# Side-chain changes in a nanobody against an ASCH domain-containing protein

A tryptophan on a helix marks the site examined here, on an ASCH domain-containing protein from a viral metagenome. The site also includes neighbouring loops, strand residues and a helix bearing lysines and aromatic side chains.

Target sequence: MSIYEKNLSEPWFSLMHCGIKKVEGRLNKGDFANMNIGDFIIFTNNELGFERKLKIRIKHISYYDNFEIYLEKETLDRCLPTLYNIEDGLKVYYKFYSKSDELEYKIKAFTFAV

Starting nanobody sequence: QVQLQESGGGLVMTGGSLRLSCAVSGRIGDSFIMAWFRQAPGKEREFVSGMLLFGGTIYSADSVKDRFTISRDKTKNTVYLQMNSLKPEDTAVYYCAALLPAFDTNPYNPKQYDYWGQGTQVTVSS

Structure prediction before any mutation:
């Protein structure tokens, strides 16, 4: 059982904290590739002028070939609540991930408690 | 598609006030950050003020934080910049911009913004 630390910007941090955001999707590389069911992620956010931490236990893991399939299967409401189209959802990921890395590593999706 | 259109610029005396408006065409979710940038001749665009629409978190440049206030009218789909105590150094083209946040977002960085308005000129005379 391992503990991982990651940053998460608003509004995704608060939406996850409130239980509205239920799924986190990342490239299946680095630390994420090593994460298993039962491991913990501690998300950190400092945008409100003080440090906030959210400890989440991984309940389920799914794999997808790309972010479009991931958002379709897990649904936009669970992954990126408040967005209303897949195209904006894809912009969230492609600001930081390349299409070539997406093809090479693919998507690992982490589901948290209901 | 999101489109942004600024209005409310003009000529004003030192010490005066102006309110800029940014009309948003299309649907912007509460996940966006809306911001104002400005650009004086020969200078880079600089951040002025911004707001995370979800929860209303405010970001402000130190040079304006006591004089400029960003706000939103959700029913009119419009973001405002109230500018008080204007100085000649506030003279610039003011731009409205929208940013869709991701994992590590820097709302002060103009390169991270996805949509931009055309700009409105503000001139502050002595």
């Amino acid at each position: 059982m391992s503990i991982y630390e990651k940053n998460l910007s608003e509004p995704w941090f608060s939406l996850m904290h409130c239980g509205i955001k239920k799924v986190e999707g990342r490239l299946n590389k680095g630390d994420f590739a090593n994460m298993n069911i039962g491991d913990f992620i501690i998300f950190t956010n400092n945008e409100l002028g003080f440090e906030r931490k959210l400890k989440i236990r991984i309940k389920h893991i799914s794999y997808y070939d790309n972010f479009e399939i991931y958002l379709e299967k897990e649904t936009l409401d669970r992954c990126l609540p408040t967005l209303y189209n897949i195209e904006d959802g894809l912009k969230v990921y492609y600001k930081f991930y390349s299409k070539s890395d997406e093809l090479e590593y693919k998507i690992k999706a982490f589901t948290f408690a209901v | 598609q999101v489109q942004l259109q600024e209005s409310g610029g003009g000529l004003v005396m030192t010490g005066g006030s102006l309110r800029l408006s940014c009309a948003v065409s299309g649907r912007i979710g509460d996940s966006f950050i809306m911001a104002w940038f400005r650009q004086a001749p020969g200078k880079e665009r600089e951040f002025v003020s911004g707001m995370l629409l979800f929860g209303g978190t405010i970001y402000s440049a130190d040079s304006v934080k006591d004089r400029f206030t960003i706000s939103r009218d959700k029913t009119k789909n419009t973001v405002y910049l109230q500018m008080n105590s204007l100085k000649p150094e506030d003279t610039a083209v003011y731009y409205c911009a929208a940013l869709l946040p991701a994992f590590d977002t820097n709302p002060y960085n103009p390169k991270q913004y996805d949509y931009w308005g055309q700009g409105t000129q503000v001139t502050v005379s002595s």

Every structure and binding outcome described here comes from computation, not from experiment. Numbering is sequential along each chain and follows no antibody scheme.

In the starting model, the tryptophan, target W12, touches binder S31 in CDR1 and hydrogen-bonds to the backbone of binder P101 in CDR3. CDR3 also pairs its backbone with target S9 and forms a salt bridge with target K95, while CDR2 lies against target E10, P11 and L15. Each mutant is made from, and compared with, the best design so far, called the template.

## S31T and P101L

When S31T and P101L are applied, predicted binding weakens sharply. In the template, binder S31 hydrogen-bonds to target T82, and binder P101 rests on target P11. The mutant has no reliable placement. Both changes add bulk near target W12, so crowding is plausible, but their effects cannot be separated. Neither is kept.

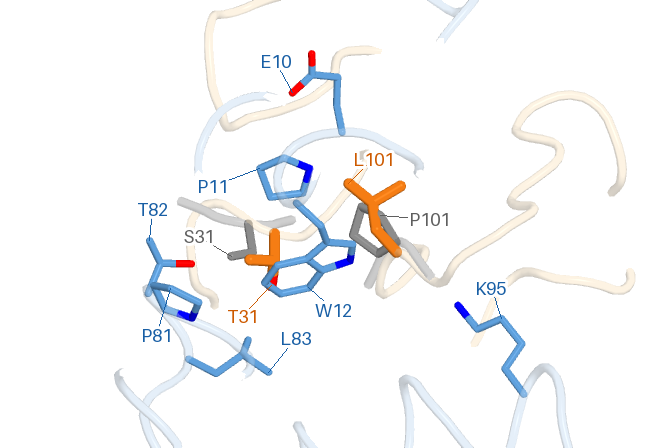
S31T and P101L near target P11, W12 and T82, with old side chains gray, new ones orange and target residues blue. The close-ups each come from a single predicted structure, whose polar contacts are dashed; some don't hold up in repeat predictions, and the text doesn't count them.

## F32A and Y59V

With F32A and Y59V engineered in, the nanobody is predicted to be a much looser partner. Binder F32 in CDR1 only grazes target D88, as binder Y59 in CDR2 does target E47. Such marginal contacts do not explain why the mutant lacks a dependable pose, although either ring may support the nanobody's own loops. The template stands.

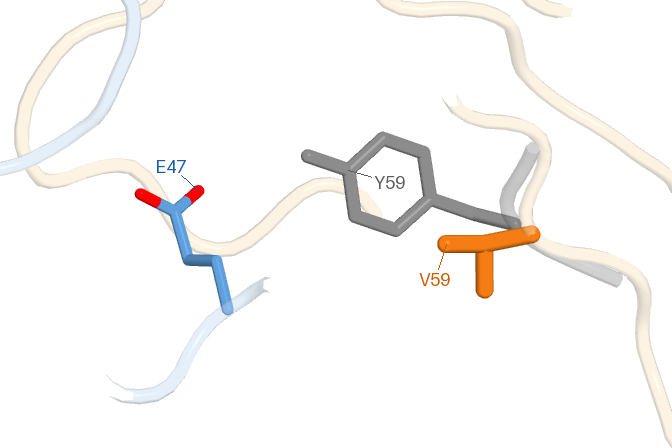
Y59V beside target E47, with the mutant laid onto the template's pose.

## I28D and F54M

Compared with the template, the binder carrying I28D and F54M shows about the same predicted affinity. In CDR1, a faint contact with target Y84 gives way to an aspartate near the like-charged target D88. In CDR2, methionine retains the phenylalanine's packing against target P11 and L15, but not S14. Binder L100 trades target L83 and V92 for K91, and binder F103 leaves target Y93. With no net benefit, the pair is set aside.

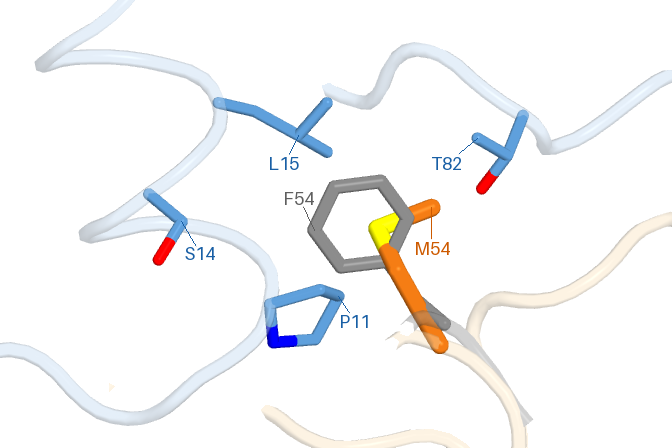
F54M among target P11, S14, L15 and T82.

## F54Y and F103Y

For this binder, F54Y with F103Y greatly hinders modelled binding. Binder F103 in CDR3 sits among target R26, Y93, F96 and Y97, while binder F54 covers target P11, S14 and L15. Each change adds only a hydroxyl, which can be costly to bury without a partner. No credible complex emerges to test that idea, and both are dropped.

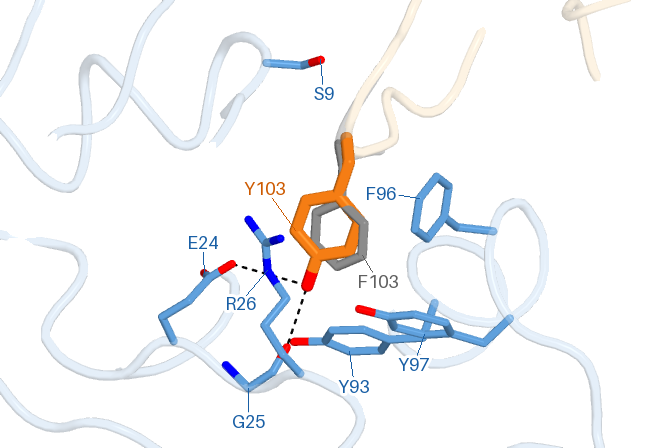
F103Y with target S9, R26, Y93, F96 and Y97.

## F54L and P101L

If F54L and P101L are applied, binding is expected to fall steeply. The changes replace an aromatic ring and a proline that both lie against target P11, and the mutant cannot be placed with confidence. P101L also appears in the first mutant, which casts suspicion on it without isolating it. The template is unchanged.

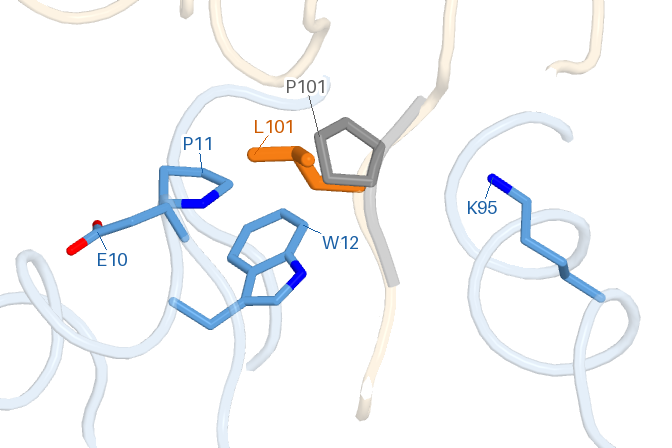
P101L near target E10, P11, W12 and K95.

## F54A and D114H

In the F54A and D114H mutant, the computed interaction is far weaker. Alanine removes most of the surface that binder F54 offers target P11 and L15. A largely neutral histidine cannot reproduce the salt bridge from binder D114, in CDR3, to target K95. Either loss could explain the poorly defined complex, and neither change is retained.

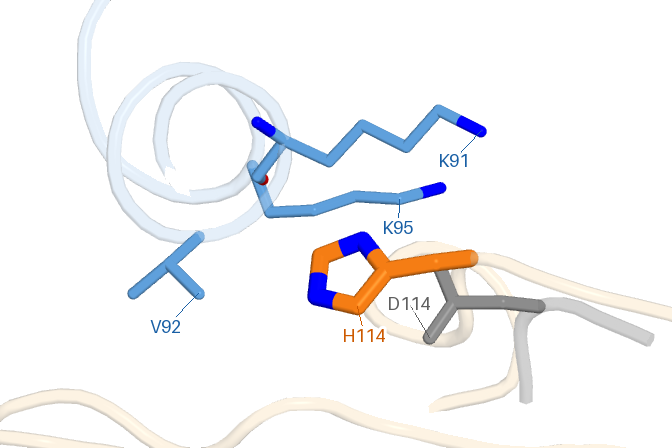
D114H beside target K91, V92 and K95.

## S31D and F32W

When S31D and F32W are applied to CDR1, contact with the target is predicted to weaken greatly. The small binder S31 fits against target W12 and hydrogen-bonds to T82, a setting that may not suit a charge. Tryptophan adds bulk where binder F32 just reaches target D88. The mutant's position is uncertain, and the template stays.

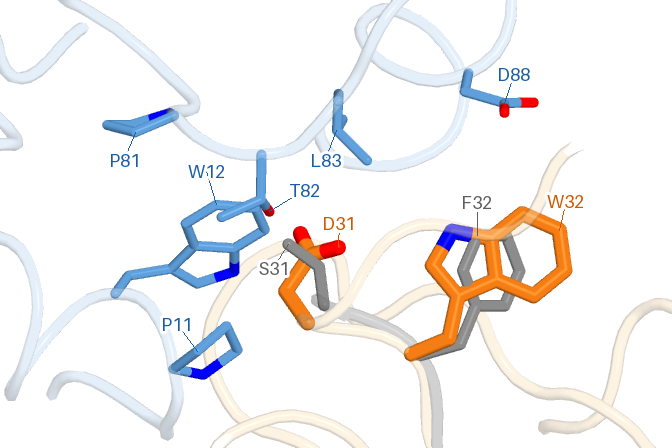
S31D and F32W laid onto the template's pose, near target W12, T82 and D88.

## L52P and L100N

Engineering in L52P and L100N gives the target a far looser partner in the model. Binder L52 lies against target E10, and binder L100 against target L83, D88 and V92. Proline may distort CDR2, while asparagine brings a polar CDR3 side chain to a partly nonpolar patch. No trustworthy pose distinguishes these possibilities, and the pair is discarded.

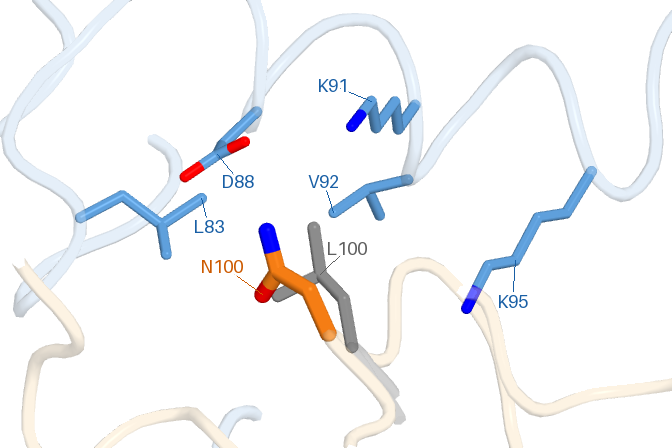
L100N laid onto the template's pose, near target L83, D88, V92 and K95.

## Y59N and F103I

Relative to the template, the binder carrying Y59N and F103I loses predicted affinity. Asparagine shortens a side chain that skims target E47, and isoleucine replaces the ring among target R26, Y93, F96 and Y97. Branching close to the backbone might disturb the pairing with target S9, but the mutant's geometry is unresolved. Neither change is adopted.

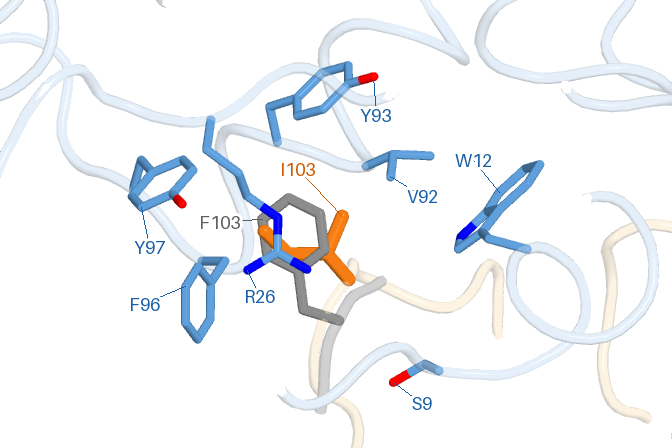
F103I with target S9, R26, Y93, F96 and Y97.

## P101R

For this binder, P101R alone severely hinders predicted binding. The proline lies on target P11 while its backbone hydrogen-bonds to W12, whereas arginine yields no convincing complex. This isolated change suggests that a compact, rigid ring shapes CDR3 in a way that a long, charged side chain cannot. Proline stays.

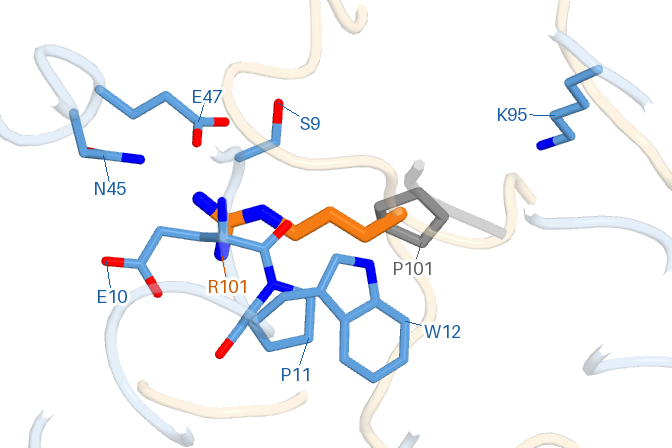
P101R laid onto the template's pose, near target E10, P11, W12 and E47.

## G29S and F54L

If G29S and F54L are applied, computed binding goes up. Binder G29 in CDR1 only brushes target T82 and Y84, whereas serine settles against target L83 and Y84. Binder L54 keeps the contact with target L15 but gives up P11 and S14, and binder F103 leaves target Y97. The added CDR1 packing may outweigh these losses, though neither change is tested alone. This mutant becomes the template.

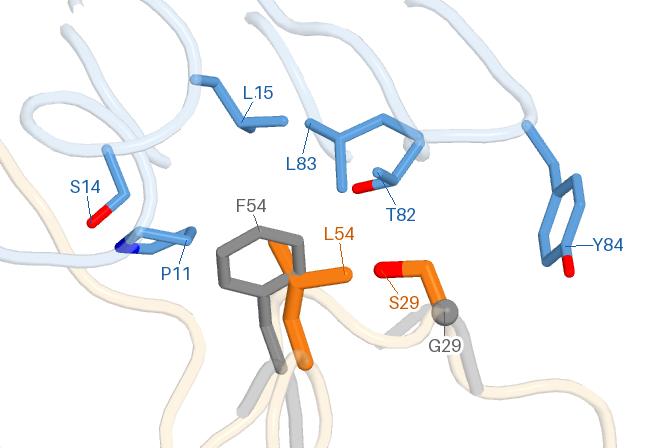
G29S and F54L with target P11, L15, L83 and Y84.

## D104H

In the D104H mutant, the modelled interaction is weakened. The CDR3 aspartate lightly touches target N7, S9 and F96. Histidine packs against N7 and F96, hydrogen-bonds to N7 and bonds through its backbone to S9, while binder F103 regains target Y97. These added contacts do not explain the decline. The template keeps aspartate.

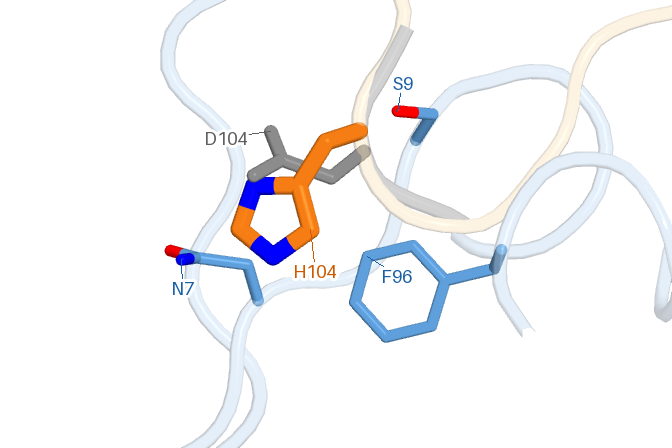
D104H beside target N7, S9 and F96.

## F103E and T105L

When F103E and T105L are applied, predicted binding drops markedly. Binder F103 now rests on target L8, R26 and Y93, and both changed positions bond through their backbones to target S9. Glutamate might seem to complement R26, but burying a charge among aromatic rings is probably costly. The mutant has no settled pose, and T105L may contribute. Both changes are rejected.

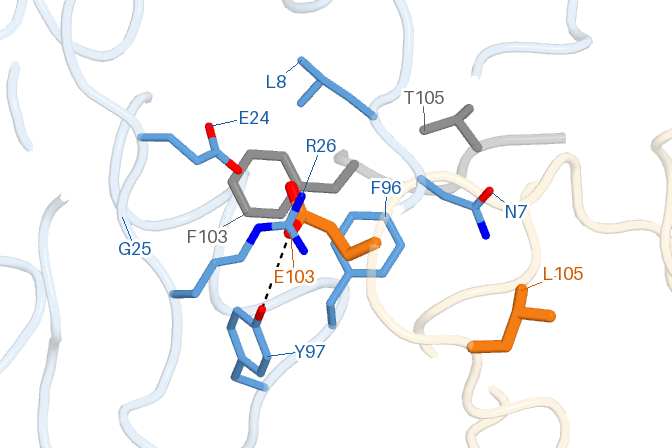
F103E and T105L near target N7, L8, R26 and F96.

## L52E and Q112Y

With L52E and Q112Y built in, the nanobody is expected to be a much looser partner. Binder L52 lies against target E10 and P11, so glutamate there could repel E10 and sacrifice nonpolar packing. Binder Q112 in CDR3 scarcely reaches target K95, and without a reliable pose the tyrosine's role is unknown. The template is retained.

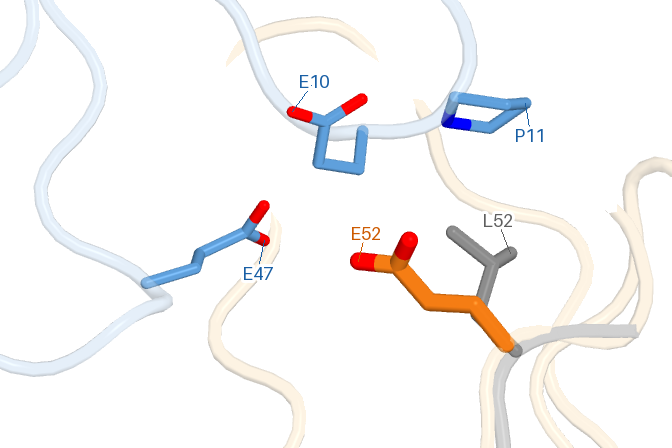
L52E near target E10, P11 and E47.

## F103L and Q112E

Compared with the template, the binder carrying F103L and Q112E gains predicted affinity. Leucine preserves the backbone bonds to target S9 and the packing against R26 and Y93, exchanging target L8 for F96. Binder E112 remains at the fringe of target K95, although their opposite charges may help.

Elsewhere, binder L54, Y59 and P101 gain packing against target T82, L48 and E10, respectively, while binder Y115 loses its hydrogen bond to target K91. Neither change can take sole credit, and both enter the template.

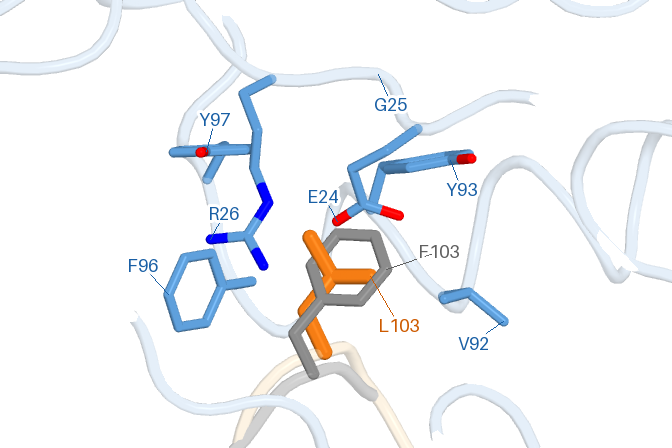
F103L among target R26, Y93, F96 and Y97.

## P101M and Y108H

For this binder, P101M with Y108H strongly hinders computed binding. In CDR3, binder P101 lies against target E10 and P11, and binder Y108 hydrogen-bonds to the backbone of target E47. Flexible methionine may relax the loop, and the shorter histidine may miss that bond. As with the other replacements of this proline, no clear pose results. The pair is dropped.

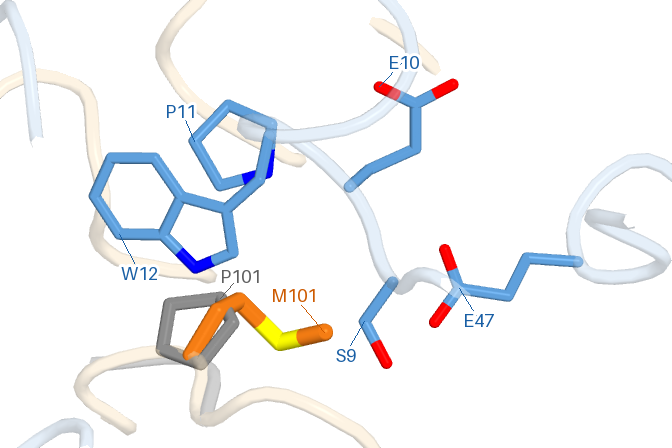
P101M near target E10, P11 and W12.

## L100S and D104P

If L100S and D104P are applied, predicted binding goes far down. In this template, binder L100 contacts target D88 and V92, while binder D104 hydrogen-bonds to target N7 and packs against N7 and F96. Serine removes nonpolar surface, and proline may strain the backbone running beside target S9. The complex is too uncertain to apportion the loss, and the template stands.

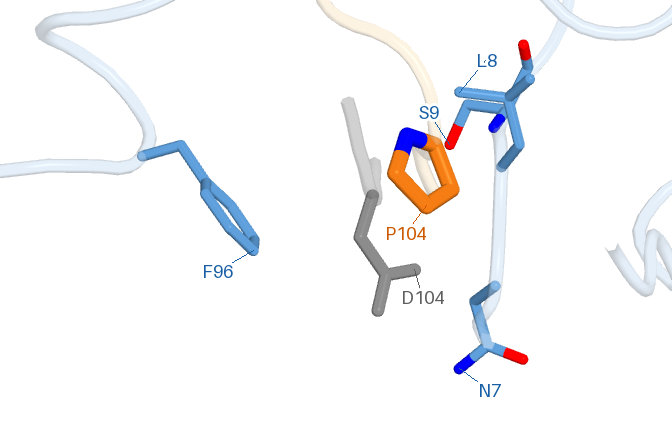
D104P laid onto the template's pose, beside target N7, S9 and F96.

## A102G

In the A102G mutant, the predicted interaction is strengthened. Removing this CDR3 methyl group gives up packing against target K95 but preserves the backbone hydrogen bond to target W12. Binder D104 also gains a backbone bond to target S9, suggesting that glycine lets the loop adopt a better-fitting shape. The change is carried forward.

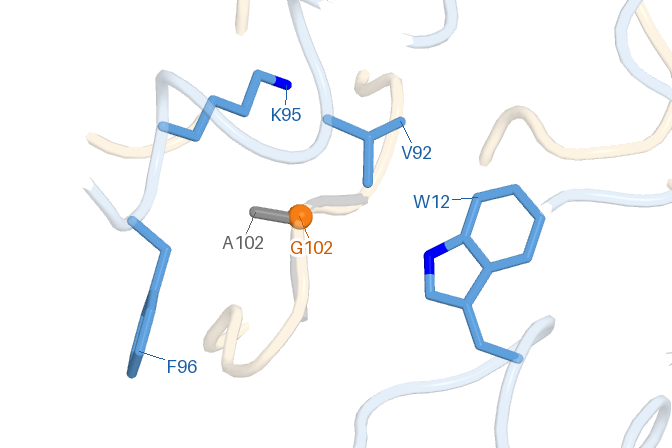
A102G with target W12, V92, K95 and F96.

## Y108E

When Y108E is applied, contact with the target is expected to weaken. The tyrosine lies against target E47 and hydrogen-bonds to its backbone, whereas glutamate makes no lasting contact. Binder Y59 also loses target L48. Shorter reach and repulsion from E47 are both plausible causes, and the template keeps tyrosine.

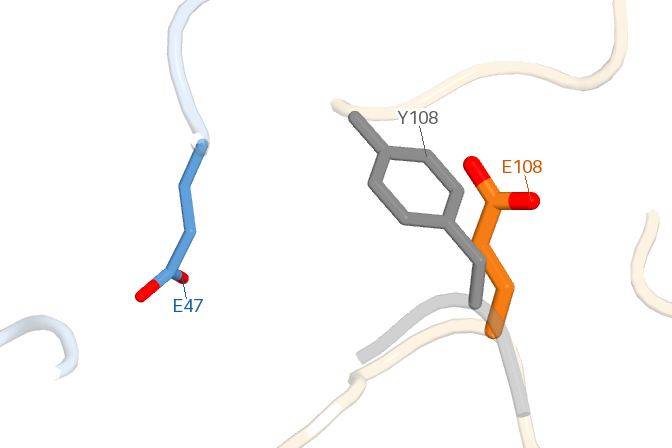
Y108E beside target E47.

## The resulting design

The best design carries G29S, F54L, A102G, F103L and Q112E. Its predicted binding is far better than that of the starting nanobody, and its interface is modelled with confidence.

Final sequence: QVQLQESGGGLVMTGGSLRLSCAVSGRISDSFIMAWFRQAPGKEREFVSGMLLLGGTIYSADSVKDRFTISRDKTKNTVYLQMNSLKPEDTAVYYCAALLPGLDTNPYNPKEYDYWGQGTQVTVSS

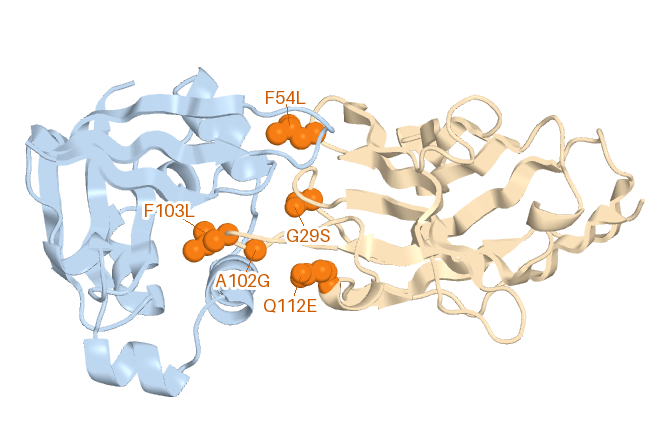
The whole final complex, with the target pale blue, the binder pale orange and side chains that differ from the start as orange spheres.

## What the predictions favor

The predictions favor a CDR3 whose backbone fits the target closely, with binder positions 101 and 102 bonding to target W12 and positions 103 to 105 to target S9. Proline at 101 followed by glycine at 102 has the most direct support, since single changes test both. Binder position 103 appears to suit a hydrophobic side chain against target R26, Y93 and F96. Leucine and phenylalanine are accommodated, whereas tyrosine, isoleucine and glutamate occur only in pairs that fare worse.

Single changes also favor aspartate over histidine at binder position 104, and tyrosine over glutamate at 108, facing target E47. Evidence from paired changes is less direct. It supports binder leucines at 52, 54 and 100, against target P11, L15 and V92, respectively, and small serines at 29 and 31, beside the target loop from T82 to Y84. It also supports an acidic residue at 114, and perhaps at 112, near target K95.

The models argue against replacing binder P101, introducing proline at 52 or 104, making position 100 polar, or placing acidic side chains against target E10 and E47. Extra contacts alone do not ensure better predicted binding, which here seems to depend on preserving the fit of the CDR3 backbone.